Researcher: The target is the molecular chaperone TorD from Laribacter.

Target sequence: MTHAAAAAGQPSHQDVPLARERAALYAWFATVYAEEMPEDRLAGWLGHGADPLLQALADGGMDHEVQAVRHSLEAMAGIPDVQLELAADYAQCFLLDARSSAPLYASCYQPETAPRLFGATADHLAAYMASHDLRTDPDCREPMDHLAMELELLSWMILNDPPAAHEMQQALLAWLPAFNERCQSIANRFGFYPAITALLLKVVLNDHDG

Starting minibinder: MDEEKLEEKKEEIREYLDELIEEAEEEGNEVKYDLIDARRHLVNSRIRSIEYLEHMFNPFMFLMRKFGGLPED

Here is the predicted structure of the unmutated complex.
């Protein structure tokens, strides 16, 4: 069993190498949501460059979710302008209005009348990052509850603040199931983003429960 | 100063990745695609601290070495 597969389940307080693997996995997922799939990265995936990572996750009990990702990649084979078509899927899944897409922000899945939850999520994360010298461009006022940002922070927390990482996983699990359900309902060409999202949810569930 | 150190660190990482990309291209190693993506990410990074930059760089390197076919140092 590889460390990527193990990241899902085993509590370990002694293992900086295992923590590094968990942190790397979340950082990797963050890059999937941060932007449309870049052409070079897609070329690597279509050339089977992700197969060892995907197989490690499948061996770790996520075969079902990994097969969905593999099937989505197979659907891309031979498609003209495939990067542009996959970018359209990204927009369809995440960037249209809230009724037509699955927005990438935790605040979009909160109860409407819970201002402390909404404000605490974004403001709390921003304050946390500042207190640990994880500064971002002050002229770029991105919401800190964007999924990519939360996954990047979780990756850092796993290495540097494990109790906070556990709390962050709980916060993610408060909304990722609804996010995943919504992503599954959106028509898109390849099914890549619904598949990768189901995989992410399973990774977080297994890692948190361990 | 903080800005100058950060840009120096970004350039150091960029040069290192450029060297690895050249090696991967010469060997026909498909990890070159992941290396190019990592370099692009660092250029687009909104990160303003060296610790956070190194944190994002290290996971890319780890995954590429463990799963992507990049040789160990």
């Amino acid at each position: 069993m590889t460390h990527a597969a193990a990241a899902a389940g085993q509590p370990s307080h002694q293992d900086v190498p295992l923590a590094r693997e968990r942190a790397a996995l979340y950082a990797w997922f963050a890059t999937v949501y941060a932007e449309e799939m870049p052409e070079d990265r897609l070329a690597g995936w279509l050339g089977h460059g992700a197969d060892p990572l995907l197989q490690a996750l499948a061996d770790g009990g996520m075969d079902h979710e990994v097969q969905a990702v593999r099937h989505s990649l197979e659907a891309m084979a031979g498609i003209p302008d495939v990067q542009l078509e996959l970018a359209a899927d990204y927009a369809q899944c995440f960037l249209l209005d809230a009724r037509s897409s699955a927005p990438l922000y935790a605040s979009c899945y909160q109860p409407e009348t819970a201002p402390r939850l909404f404000g605490a999520t974004a403001d709390h994360l921003a304050a946390y990052m500042a207190s640990h010298d994880l500064r971002t461009d002050p002229d770029c006022r991105e919401p800190m509850d964007h999924l990519a940002m939360e996954l990047e922070l979780l990756s850092w927390m796993i290495l540097n603040d494990p109790p906070a990482a556990h709390e962050m996983q709980q916060a993610l699990l408060a909304w990722l199931p609804a996010f995943n359900e919504r992503c599954q309902s959106i028509a898109n060409r390849f099914g890549f983003y619904p598949a990768i999202t189901a995989l992410l949810l399973k990774v977080v569930l297994n890692d948190h429960d361990g | 100063m903080d800005e100058e150190k950060l840009e120096e660190k970004k350039e150091e990482i960029r040069e290192y990745l450029d060297e690895l990309i050249e090696e991967a291209e010469e060997e026909g190693n498909e990890v070159k695609y992941d290396l190019i993506d990592a370099r692009r990410h660092l250029v687009n990074s909104r990160i303003r601290s060296i610790e956070y930059l190194e944190h994002m760089f290290n996971p890319f390197m780890f995954l590429m070495r463990k799963f992507g076919g990049l040789p160990e140092d």

Modeller: All structures and effects on binding here are computed from a predicted interface, not measured.

Researcher: Binder D34, in helix 2, has no steady target contact. Does D34H do anything to binding at all?

Modeller: Yes, it is predicted to weaken it. The model cannot place this variant confidently, and no lost contact explains why. The starting design remains the reference.

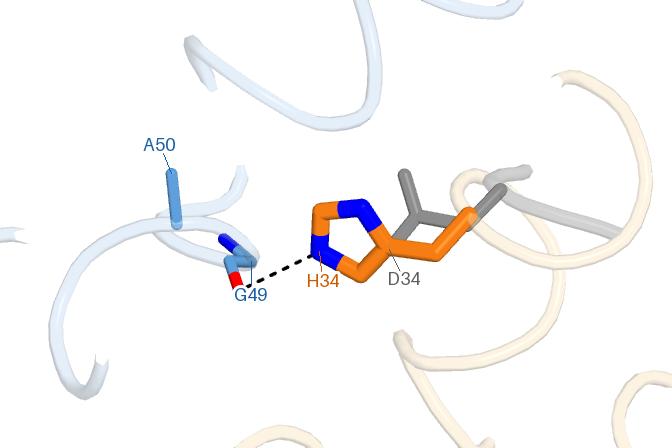
D34H near target G49 and A50, with the old side chain gray, the new one orange and target residues blue. Only one of the repeated predictions is pictured each time, with dashes for its possible hydrogen bonds; the text goes by what most predictions agree on, which may be fewer bonds.

Researcher: Binder R40, also in helix 2, forms a salt bridge with target E35 and rests against P38. Is R40P deleterious?

Modeller: Yes, severely so in the prediction, which finds no reliable binding pose. Proline removes the positive charge and lacks the backbone NH a helix needs, so both the salt bridge and the helix probably suffer.

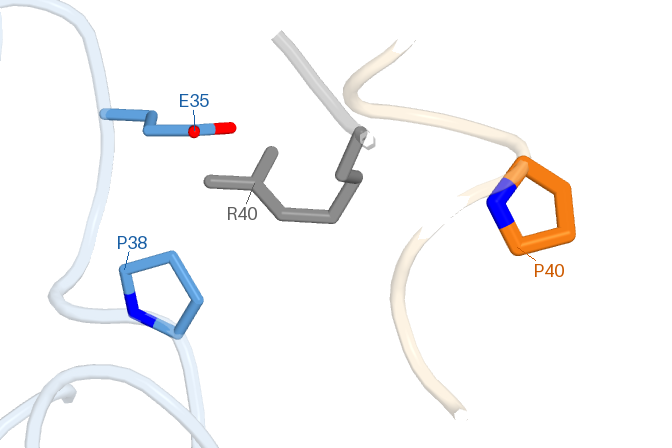
R40P overlaid on the earlier design's pose, with target E35 and P38.

Researcher: Binder D2, in the N-terminal loop, makes no lasting contact. Where does the D2Q variant land relative to the reference?

Modeller: Below it in predicted binding, with an uncertain pose. The substitution removes a negative charge, but the contacts offer no explanation.

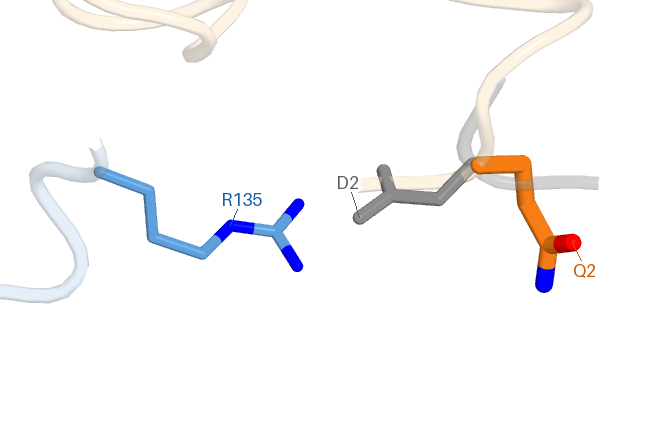
D2Q with target R135.

Researcher: Binder K66, in helix 3, forms a salt bridge with target E21. Does K66T affect binding?

Modeller: The model says it weakens it, and gives no dependable pose. Threonine is short, uncharged and less suited to helices, so lysine's particular fit beside E21 may be what is missed.

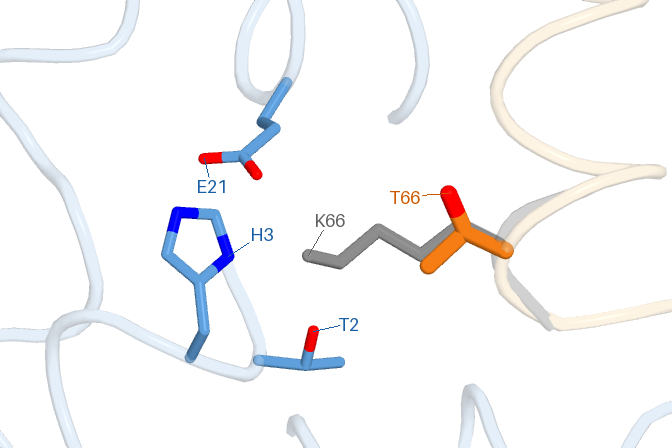
K66T with target T2, H3 and E21.

Researcher: Take D2E, R46E and F67W together. In the binder, D2 has no steady partner, loop residue R46 hydrogen-bonds backbone to backbone with target D137, and F67 in helix 3 lies against target T2, P52, L53 and A56. Is the combination deleterious?

Modeller: Yes, predicted binding falls sharply and the placement becomes unreliable. Glutamate at 46 might repel target D137, and tryptophan might be too bulky at 67, but no single substitution can be blamed. The starting design is still the reference.

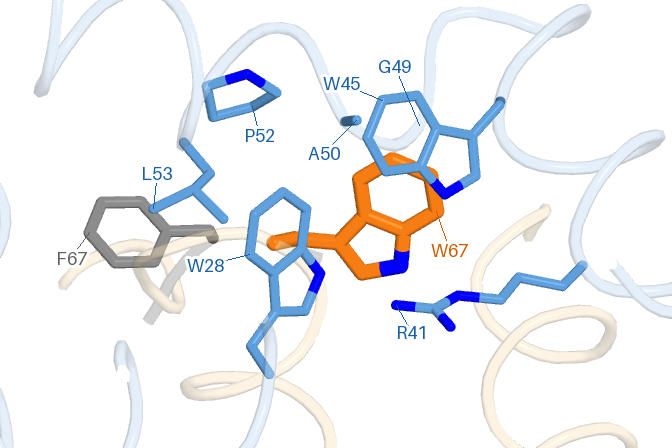
F67W overlaid on the earlier design's pose, with target W28, R41, W45, P52 and L53 among the neighbours.

Researcher: Now D34H, H41W and R48K together. Binder D34 has no regular contact, and H41 in helix 2 touches target T31. R48, in the binder's loop, makes a backbone hydrogen bond with target R135 and lies along T136, D137 and P138. Where does this variant land?

Modeller: Above the reference in the prediction, so all three substitutions carry forward. H34 settles against target G44, while W41 has no steady partner. K48 keeps the backbone bond and now lies along target R135, T136 and D137. Elsewhere, binder E30 reaches target G47, and binder D37 is no longer near the like charge of target E35, although binder R40 now approaches the positive target R41.

D34H alone was unfavorable, so its effect seems to depend on its companions. The credit cannot be divided among them.

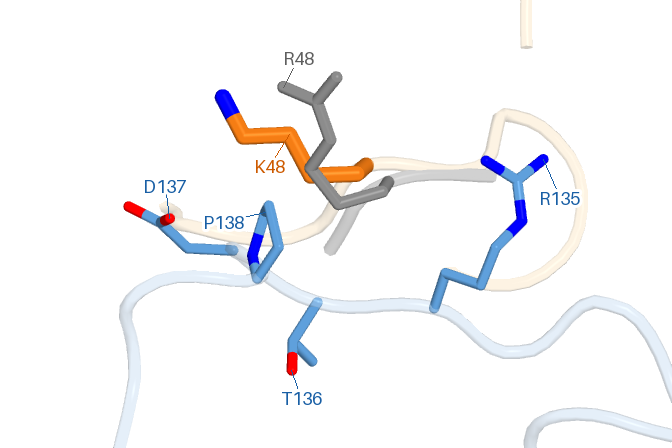
R48K with target R135, T136, D137 and P138.

Researcher: Binder A38, in helix 2, has no consistent target contact. Does A38F do anything?

Modeller: Yes, it strengthens predicted binding and joins the reference. F38 has no steady contact either. However, binder E51 gains a hydrogen bond to target W156, while binder P59 and F60 lose touch with target A27 and T31, respectively. The larger side chain may act indirectly, by adjusting how the binder's helices sit.

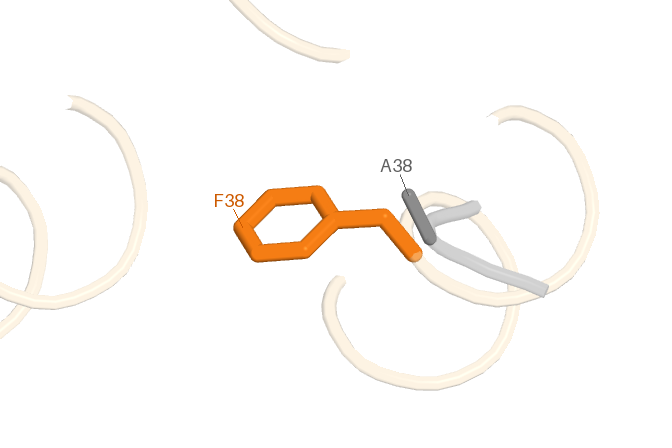
A38F, with no target residue close enough to be drawn.

Researcher: Binder E30, in helix 2, rests against target G47. Is E30R deleterious?

Modeller: No, it is predicted to be advantageous, and it becomes part of the reference. R30 hydrogen-bonds to the backbone of target A43 and L46. Arginine can donate hydrogen bonds to exposed carbonyl oxygens, which glutamate cannot, and that plausibly helps. Binder H34 also gains a hydrogen bond to the backbone of target G44, and binder S49 meets target R135.

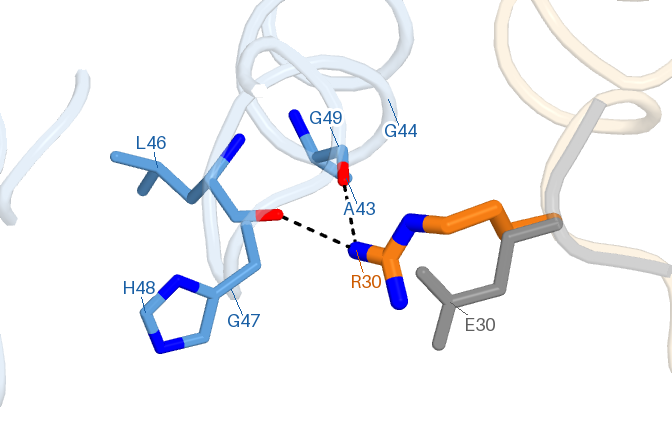
E30R with target A43, G44, L46, G47, H48 and G49.

Researcher: Besides its backbone bond, binder R46 now lies against target D137 and forms a salt bridge with it. Where does R46A land?

Modeller: Far below the reference, by the model, with no trustworthy pose. Alanine could in principle keep the backbone bond, so the loss suggests that arginine's charge or reach matters.

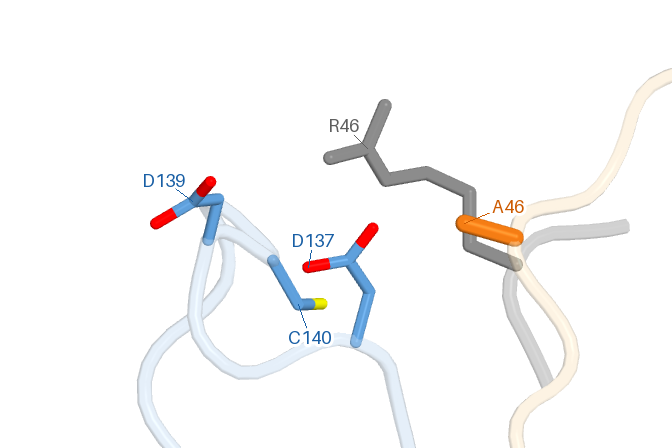
R46A overlaid on the earlier design's pose, with target D137, D139 and C140.

Researcher: Binder R30 hydrogen-bonds to the backbone of target A43 and L46. Does R30I change binding?

Modeller: Not really, it is predicted to be about neutral, and the reference keeps arginine. I30 gives up those bonds and nestles against target G47 and G49, while binder H34 loses its bond to target G44. Nonpolar contact apparently compensates. The earlier gain may therefore owe as much to removing glutamate as to adding arginine's hydrogen bonds.

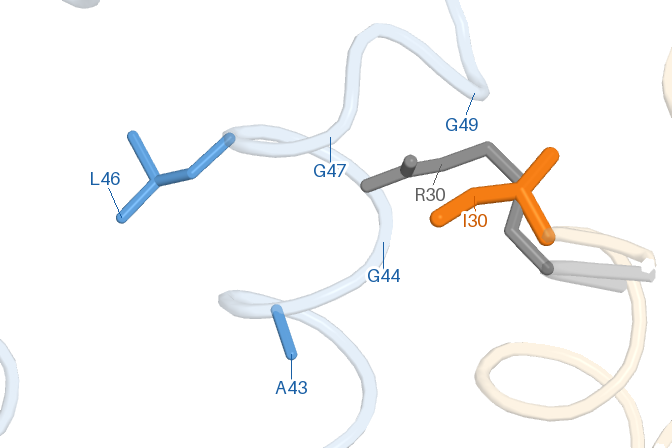
R30I with target A43, G44, L46, G47 and G49.

Researcher: Back to binder R46, with its salt bridge and backbone bond to target D137. Is R46S deleterious?

Modeller: Yes, strongly, according to the prediction, and the pose is again uncertain. Serine is polar but short and uncharged. Together with the alanine result, this suggests a need for a long, positive side chain beside the target's aspartate.

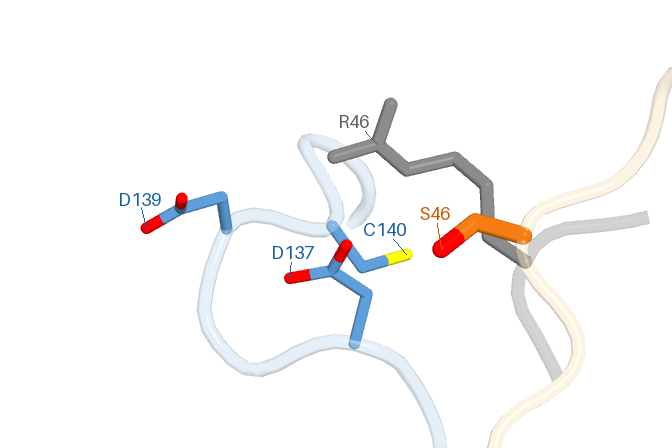
R46S overlaid on the earlier design's pose, with target D137, D139 and C140.

Researcher: Binder Y33, in helix 2, covers target A43 and G44. Where does Y33L land?

Modeller: Far below the reference in computed binding, without a convincing placement. Alanine and glycine leave a shallow surface that a flat aromatic ring can cover, and branched leucine probably fits it less well.

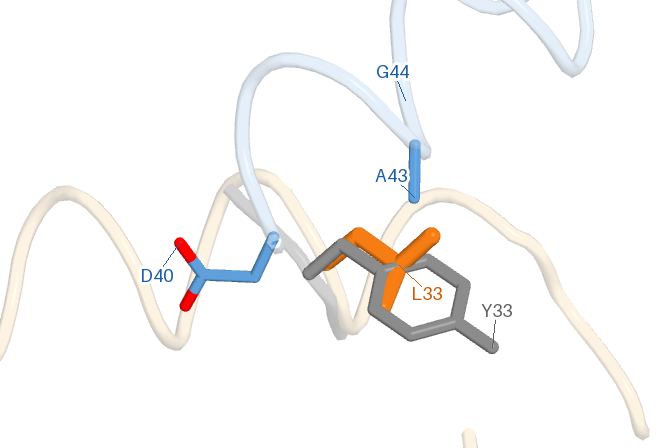
Y33L with target D40, A43 and G44.

Researcher: Binder K66 touches target E21 and forms a salt bridge with it. Does K66R do anything to binding?

Modeller: Yes, it greatly weakens predicted binding, and no reliable pose emerges. Arginine keeps the charge yet suffers a larger drop than threonine did, so charge alone cannot explain this position. Its broader tip may fit poorly, though the contacts do not establish that.

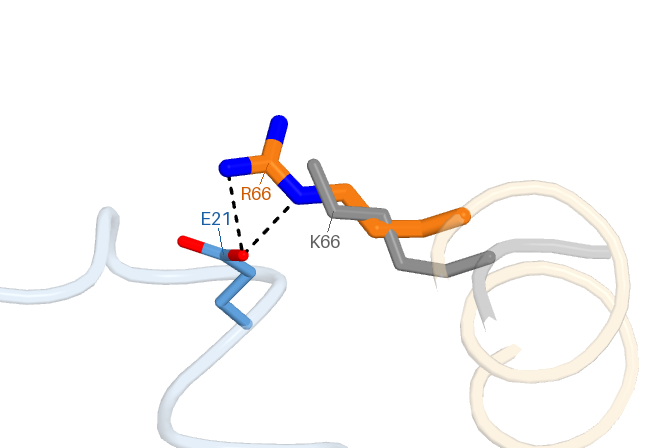
K66R with target E21.

Researcher: Consider I36K, E51L and Y52L together. Binder I36, in helix 2, touches target D40. In helix 3, E51 touches target L134 and hydrogen-bonds to W156, while Y52 lies against target M129, L134 and T136 and hydrogen-bonds to E152. Is this set deleterious?

Modeller: Yes, heavily in the prediction, with no clear pose, so the reference stands. Losing tyrosine's ring and hydroxyl is a plausible cause, since leucine replaces neither. But the other substitutions could contribute, and this variant does not separate them.

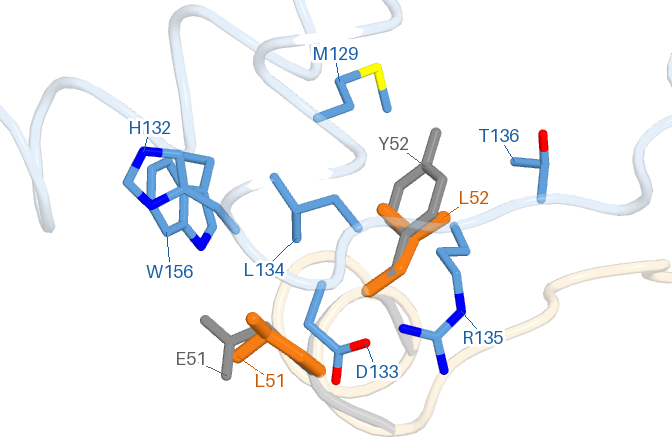
Y52L and E51L overlaid on the earlier design's pose, with target M129, L134, T136 and W156 among the neighbours.

Researcher: Binder E51, near the start of helix 3, touches target L134 and hydrogen-bonds to W156. Where does E51P land?

Modeller: Above the reference in predicted binding, so it is kept. P51 sits against target D133, and binder Y52 gains packing against target E152. The bond from position 51 to target W156 appears dispensable. Proline is often tolerated in a helix's first turn, unlike the interior position 40, and may steady the backbone here. Removing a negative charge near target D133 could also help.

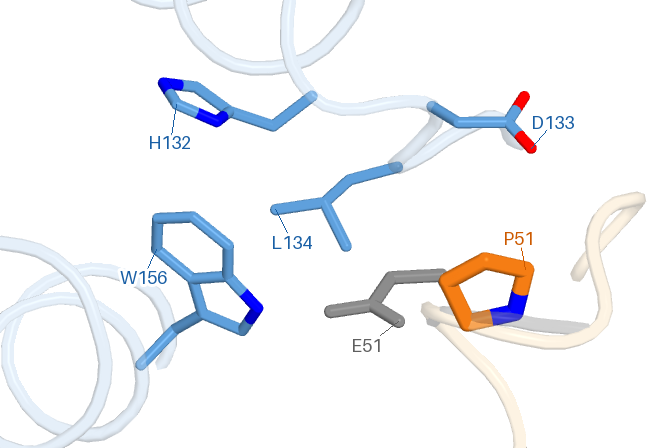
E51P with target H132, D133, L134 and W156.

Researcher: Which design is best overall?

Modeller: That last variant, which carries E30R, D34H, A38F, H41W, R48K and E51P. It is predicted to bind far better than the start, with a confidently modelled interface.

Final sequence: MDEEKLEEKKEEIREYLDELIEEAEEEGNRVKYHLIDFRRWLVNSRIKSIPYLEHMFNPFMFLMRKFGGLPED

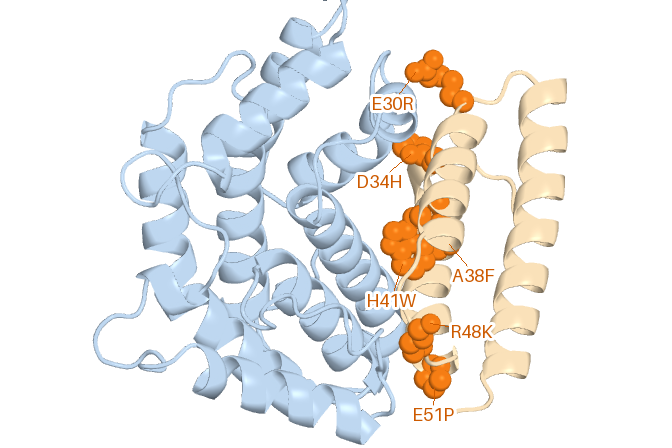
The final complex, with the target pale blue, the binder pale orange and side chains that differ from the start as orange spheres.

Researcher: What does this target want from a binder?

Modeller: In binder helix 2, the predictions favor aromatic Y33 over target A43 and G44, with H34 beside it in the final combination. Position 30 does better with arginine or isoleucine than with glutamate. Binder R40 and D37 supply complementary charges for target E35 and R41, respectively, and F38 seems to help indirectly.

The binder's loop follows target D133 to D137 through hydrogen bonds to the backbone, with long, positive R46 facing D137. Helix 3 favors proline at 51. Binder Y52 and H55 offer rings that both pack and hydrogen-bond around target E152 and W156. Nonpolar P59, F62, L63 and F67 cover target A24, W28, P52, L53 and A56, although none of these helix 3 rings or nonpolar residues is tested alone. Lysine is preferred at 66, even though its salt bridge is not among the final contacts.

The predictions argue against proline at 40, small side chains at 46, leucine at 33, threonine or arginine at 66, and glutamine at 2. They also caution against assuming that a substitution behaves the same alone and in combination.